Reading a minibinder interface on a YjjG family nucleotidase

The target is a YjjG family noncanonical pyrimidine nucleotidase from Clostridioides, and the sequence used may be just one domain of it.

Target sequence: MNLDVDSETLSKMYLNFLGECTFLIPGAIDILPYLKEKYTIVIITNGIYEVQKKRLENSRIKGYIDGIVVSEELKISKPNPEIFKYALKKFNCHDKSSALMVGDSLTSDILGGINSGIDTCWLNSNNNINYTNHIPTYEINTLLELNKLL

Starting binder, 78 residues: RIIFINVYKKPGDLNISEIKELMELMAKKIEEVFPSPEDQFELFEIFLDPFQSDGLITAEVADAFIKLYKEYLEEKKQ

The site combines strands, loops and helices. The binder's opening strand lies between the target strands around Val42 and Leu100, and the following loop runs along target Phe23 to Ile25. The binder's first helix meets target Phe17 and Phe23, while its second reaches target Leu3, Leu10 and Tyr14.

Every structure and binding effect here comes from computation rather than measurement. Each variant alters the best design so far, initially the starting binder, and its substitutions carry forward only if predicted binding improves.

Which direction does binding move with glutamine in place of Arg1 and aspartate in place of Glu21? Prediction: nowhere; it stays about flat. At the binder's tip, glutamine touches target Tyr39 and Ser98 as arginine does and keeps the backbone hydrogen bond to Thr40. In the first helix, the shorter aspartate still reaches target Phe23.

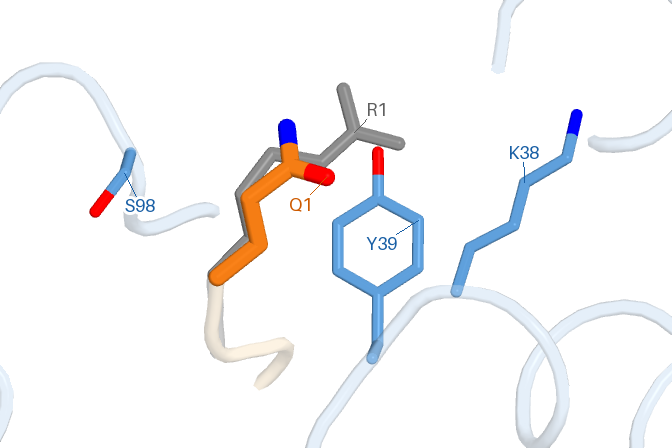
Glutamine (orange) in place of binder Arg1 (gray), with target Lys38, Tyr39 and Ser98 in blue. These views use one predicted model apiece and draw its polar contacts as dashes; the description keeps to bonds found in a majority of the models.

Is there any binding penalty from leucine in place of Glu18? Prediction: yes, a penalty. This first-helix glutamate rests against target Phe23. Leucine might seem a natural partner for an aromatic ring, but the variant cannot be placed reliably on the target, so there are no new contacts to explain the loss.

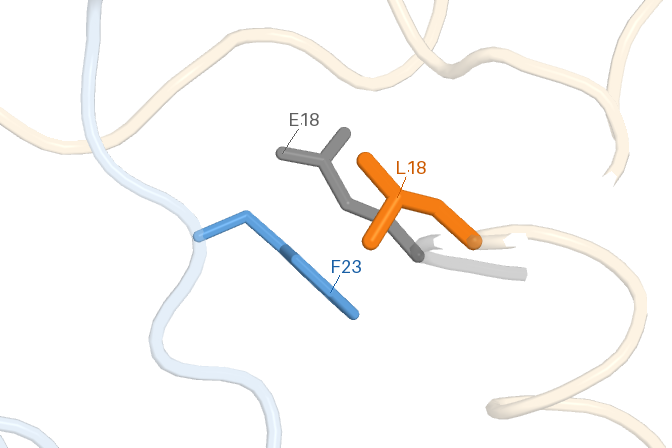
Leucine in place of binder Glu18, with target Phe23.

Is isoleucine in place of Pro11 a gain-of-affinity substitution? Prediction: yes, affinity improves. The proline, in the loop after the binder's strand, only grazes target Cys21, and isoleucine makes no consistent contact. The contacts do not explain the gain, though removing proline's ring may let the loop settle differently. Ile11 carries forward.

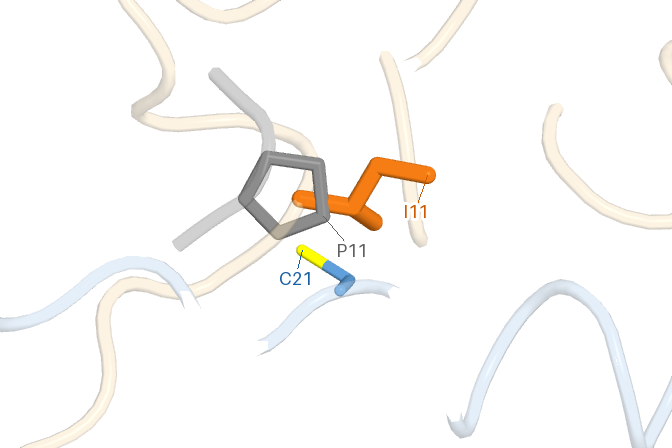
Isoleucine in place of binder Pro11, with target Cys21.

What is tyrosine in place of Phe47 likely to do to binding? Prediction: likely nothing. From the second helix, phenylalanine touches target Leu10, Met13 and Phe17, while the more polar tyrosine keeps only Met13. New contacts may compensate: binder Ile46 takes up target Leu10, and binder Asp54 hydrogen-bonds to target Tyr14.

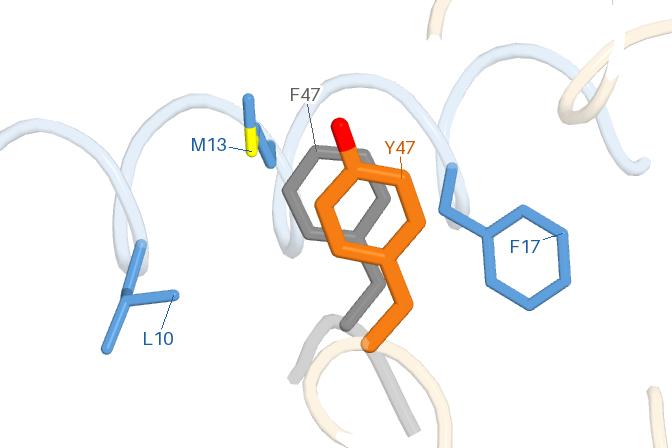
Tyrosine in place of binder Phe47, with target Leu10, Met13 and Phe17.

Would ordering valine in place of Ile5 give you a better binder than you have now? Prediction: no, an equivalent binder. Both residues are beta-branched and well suited to a strand. Valine keeps the backbone hydrogen bond to target Val42 and the contact with Val102, so isoleucine's extra carbon appears dispensable.

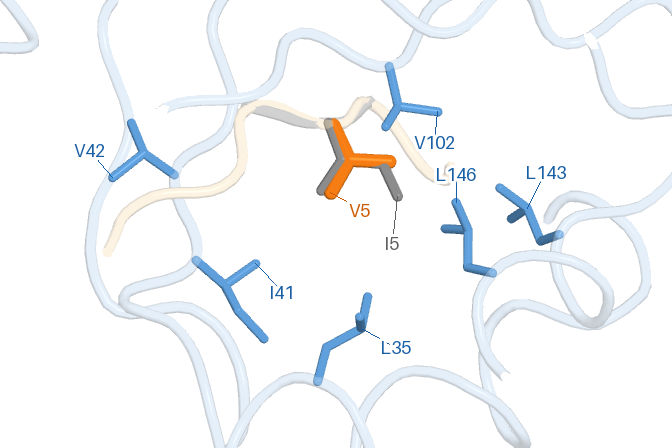
Valine in place of binder Ile5, with target residues including Val42 and Val102.

Does lysine in place of Leu22 reduce binding to the target? Prediction: yes, it reduces it. This first-helix leucine lies against target Glu20, Cys21 and Phe23. Lysine keeps Cys21, touches Phe17 and hydrogen-bonds to its backbone, but loses Glu20 and Phe23. Elsewhere, binder Lys29 gains a salt bridge to target Glu20, and binder Leu43 leaves target Leu3. A charge in this largely nonpolar patch may cost more than the new polar bonds return.

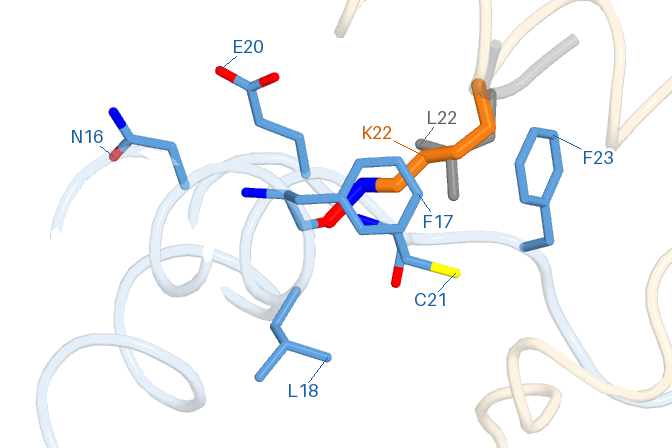
Lysine in place of binder Leu22, with target residues including Phe17, Glu20, Cys21 and Phe23.

Which way does binding move with leucine in place of Val7? Prediction: it stays about level. Just past the binder's strand, valine bonds through its backbone to target Ile25 and touches Ala28 and Leu32. Leucine does the same and also reaches Ile61, so the pocket seems to accept extra bulk without rewarding it.

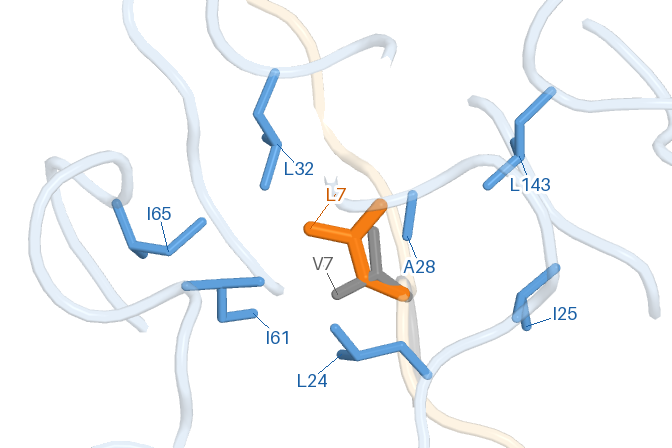
Leucine in place of binder Val7, with target residues including Ile25, Ala28, Leu32 and Ile61.

Is there a binding penalty from tyrosine in place of Glu21 together with serine in place of Phe34? Prediction: none, and no bonus either. Tyrosine takes over glutamate's contact with target Phe23. In the loop between the binder's helices, phenylalanine covers target Leu3 and Val5, whereas the small serine has no lasting partner. That contact may be peripheral, or offset by a new one between binder Phe65 and target Phe17.

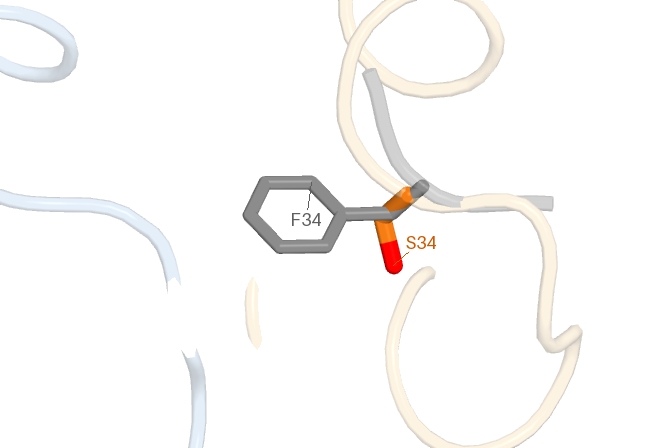
Serine in place of binder Phe34, with the old binder laid onto the new pose and no target residue near enough to draw.

Do tyrosine in place of Asn6 and arginine in place of Leu43 bring a gain of affinity? Prediction: no, affinity is essentially unchanged. At the end of the binder's strand, asparagine touches target Ile43. Tyrosine adds contact with Thr45 and Gln52 and hydrogen-bonds to Gln52 and Arg55. In the second helix, however, arginine gives up leucine's hold on target Leu3, as do binder Phe34, Asp39 and Glu42. Gains and losses may cancel.

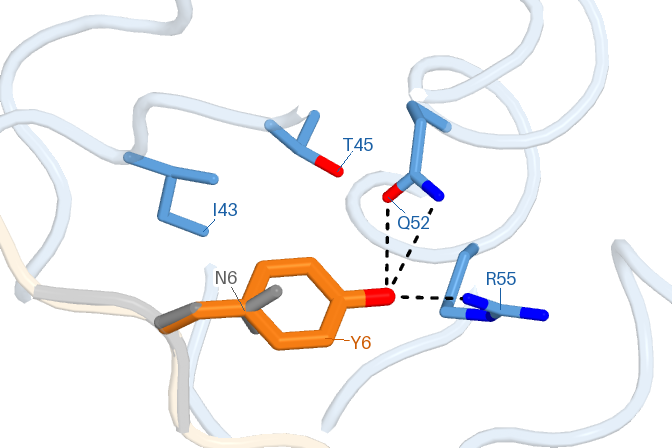
Tyrosine in place of binder Asn6, with target Ile43, Thr45, Gln52 and Arg55.

What is methionine in place of Ile2 likely to do to binding? Prediction: probably very little. This strand residue keeps its backbone hydrogen bonds to target Ser98 and Leu100. Methionine still touches Val42, Phe91 and Cys93, trading Thr40 and Ala99 for Leu88, which suggests that the pocket accommodates different nonpolar shapes.

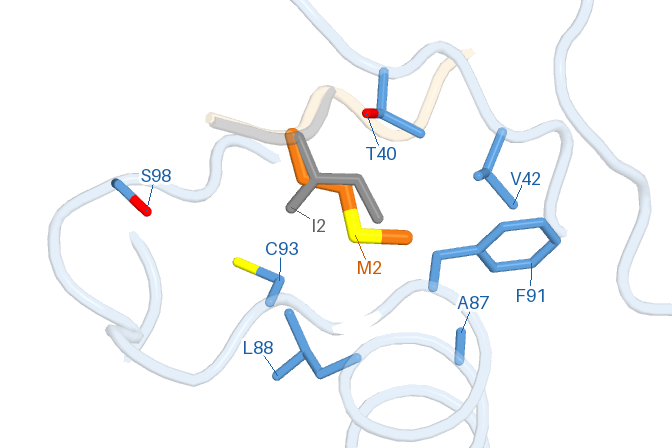
Methionine in place of binder Ile2, with target residues including Val42, Leu88, Phe91 and Cys93.

Would ordering valine in place of Glu18 with isoleucine in place of Phe51 give you a better binder? Prediction: no, a far worse binder. Glu18 normally meets target Phe23, and Phe51, in the second helix, lies against target Tyr14 and Leu18. No dependable bound arrangement emerges for the variant. Both new residues are beta-branched, which helices tend to disfavor, and Glu18 again gives way to a nonpolar residue, but the blame cannot be divided.

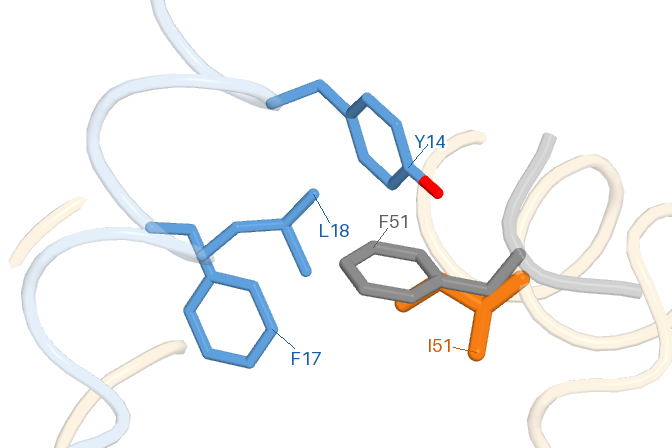
Isoleucine in place of binder Phe51, with target Tyr14, Phe17 and Leu18.

Do glutamine in place of Arg1 and methionine in place of Pro50 reduce binding to the target? Prediction: no, they increase it greatly. Glutamine loses a hydrogen bond that arginine makes to target Tyr39 in this design, but keeps the other contacts. In the second helix, methionine touches target Tyr14 as proline does and adds a hydrogen bond to it from the binder's backbone. Binder Asp54 also bonds to Tyr14, and binder Ile11 reaches target Cys21.

Removing a proline may relax the helix, and glutamine appeared earlier in a pair with no predicted effect. Still, neither substitution is tested alone, so the gain belongs to the pair. Both carry forward.

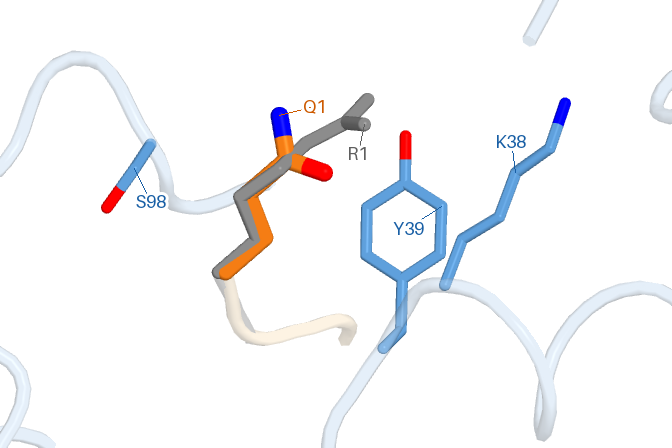
Glutamine in place of binder Arg1, with target Lys38, Tyr39 and Ser98.

Which direction does binding move with glycine in place of Ile3 and leucine in place of Glu21? Prediction: neither up nor down. Leucine keeps the contact with target Phe23. Glycine gives up all of isoleucine's packing against target Leu35, Tyr39, Ile41, Leu100 and Val102, yet the backbone hydrogen bonds to Thr40 and Val42 survive. Strand pairing may be enough to hold this position.

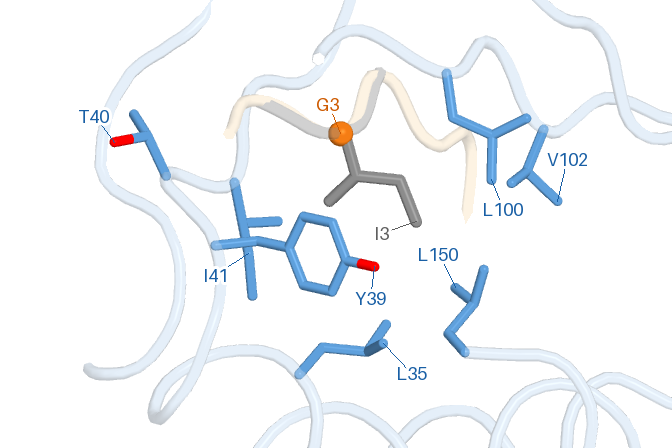
Glycine in place of binder Ile3, with target residues including Leu35, Tyr39, Ile41, Leu100 and Val102.

Does a binding penalty come with methionine in place of Phe4 and valine in place of Tyr8? Prediction: no penalty, and no bonus. Methionine keeps the strand's backbone bonds to target Leu100 and Val102 and still touches Ile44, Phe84, Leu88, Met101 and Ile118, though not Val42 or Ala87. In the loop, valine retains target Thr22 and Arg55 but loses Leu24 and the hydrogen bond to Ser59. Neither aromatic ring appears essential.

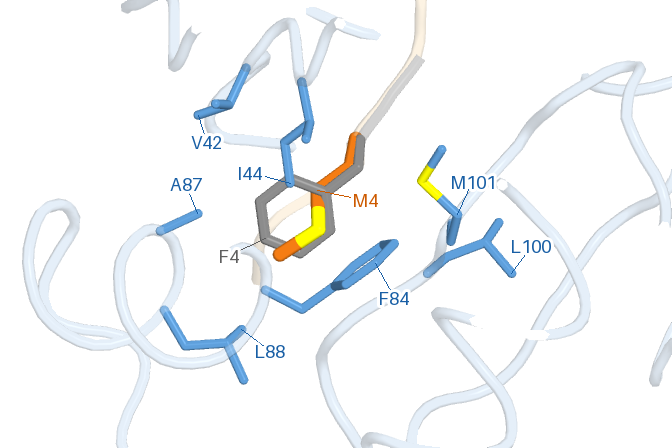
Methionine in place of binder Phe4, with target residues including Ile44, Phe84, Leu88 and Met101.

Do phenylalanine in place of Ile2 and methionine in place of Leu22 raise affinity? Prediction: no, affinity is about the same. Phenylalanine preserves the strand's backbone bonds, leaving target Val42 and reaching Asn92. Leucine here touches only target Phe23, and methionine adds Phe17 and Cys21. Both positions stay nonpolar, which may explain the tolerance.

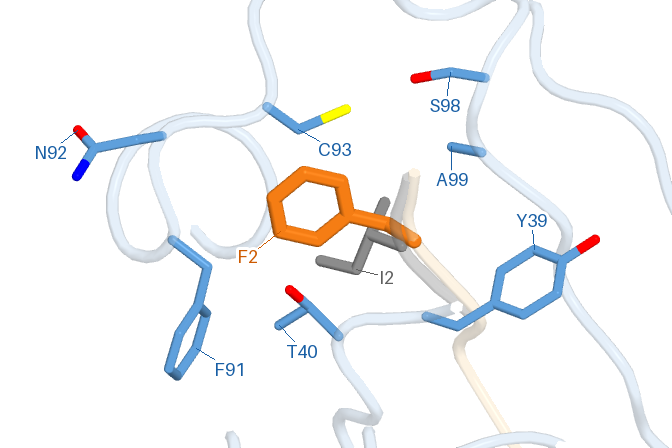
Phenylalanine in place of binder Ile2, with target residues including Thr40, Phe91, Asn92 and Cys93.

What is glycine in place of Gln1 likely to do to binding? Prediction: likely nothing. Side-chain contacts with target Tyr39 and Ser98 vanish, and binder Ile3 loses touch with target Ile41 and Val102. The backbone hydrogen bond to target Thr40 remains, again suggesting that the main chain does the work.

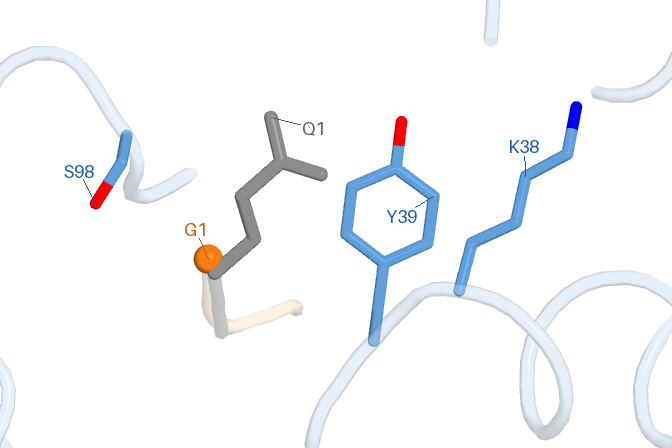
Glycine in place of binder Gln1, with target Lys38, Tyr39 and Ser98.

Would ordering asparagine in place of Lys9 give you a better binder? Prediction: no, a comparable one. The shorter residue loses target Leu24 but still touches Phe23 and Ile25 and keeps the loop's backbone hydrogen bond to Phe23. Lysine forms no salt bridge with the target, which may be why its charge is not missed.

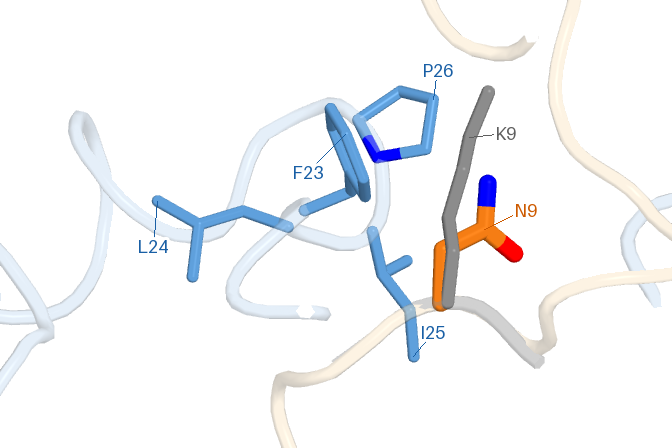
Asparagine in place of binder Lys9, with target Phe23, Leu24, Ile25 and Pro26.

Do lysine in place of Gln1 and arginine in place of Tyr8 reduce binding to the target? Prediction: no, binding holds. Lysine reproduces glutamine's contacts. Arginine leaves target Thr22, Leu24 and Ser59 for Ile43 and Ile61 and hydrogen-bonds to Gln52. It also sits near the like charge of target Arg55, which may offset those bonds.

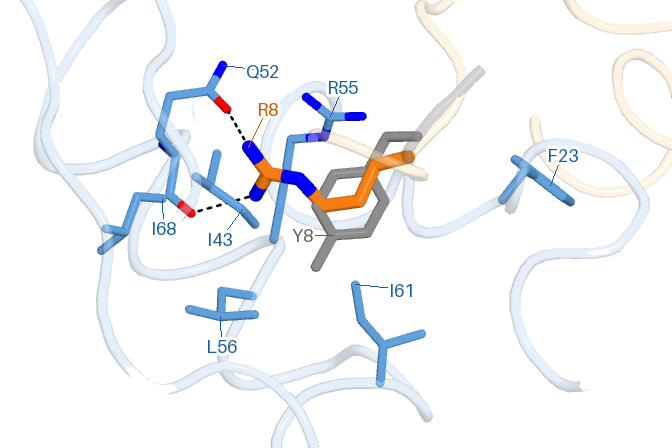
Arginine in place of binder Tyr8, with target residues including Ile43, Gln52, Arg55 and Ile61.

Which direction does binding move with proline in place of Val7 and tyrosine in place of Leu22? Prediction: upward. Proline keeps the backbone bond to target Ile25 and the contacts with Leu32 and Ile61, exchanging Ala28 for Ile43. Tyrosine keeps target Phe23, adds Cys21 and hydrogen-bonds to the backbone of Phe17. Proline may stiffen the loop, and tyrosine reaches the same backbone as lysine did without bringing a charge, but their contributions cannot be separated. Both carry forward.

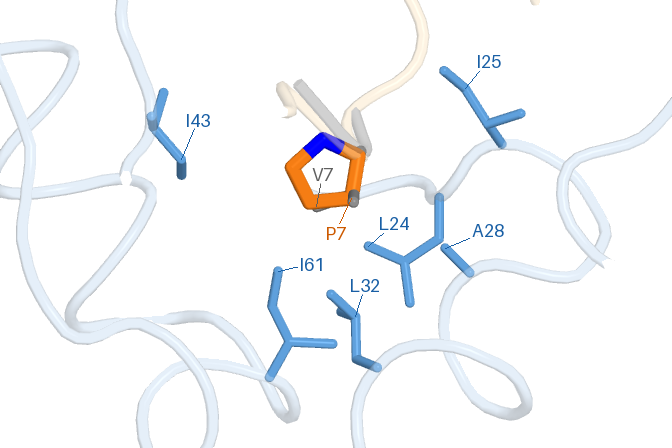
Proline in place of binder Val7, with target residues including Ile25, Leu32, Ile43 and Ile61.

That variant is the best design overall and is predicted to bind far better than the starting binder, with a confidently modelled interface. It differs from the start at Gln1, Pro7, Ile11, Tyr22 and Met50.

Final binder: QIIFINPYKKIGDLNISEIKEYMELMAKKIEEVFPSPEDQFELFEIFLDMFQSDGLITAEVADAFIKLYKEYLEEKKQ

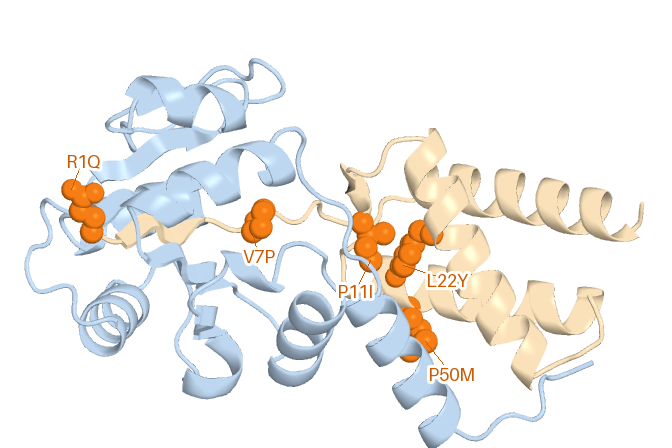
The final complex, with the target in pale blue, the binder in pale orange and the side chains that differ from the start as orange spheres.

For this target, the predictions favor a binder strand at positions 1 to 5 whose backbone pairs with target Thr40, Val42, Ser98, Leu100 and Val102, followed by a loop whose positions 7 and 9 bond to target Ile25 and Phe23. Nonpolar side chains of several shapes suit binder positions 2, 4, 5 and 7. Positions 1, 8, 9 and 21 accept varied chemistry, and even glycine is tolerated at 3. In the loop, isoleucine is preferred to proline at 11.

Against target Phe17, Cys21 and Phe23, the predictions favor a sizeable uncharged residue at binder position 22, with tyrosine there and proline at 7 as the best combination tried. Around target Met13, Tyr14 and Leu18, they favor aromatic residues at binder positions 47 and 51 and methionine at 50, which arrived alongside glutamine at 1. They argue against lysine at 22, leucine at 18, and valine at 18 combined with isoleucine at 51, so keeping binder Glu18 and Phe51 is the cautious choice.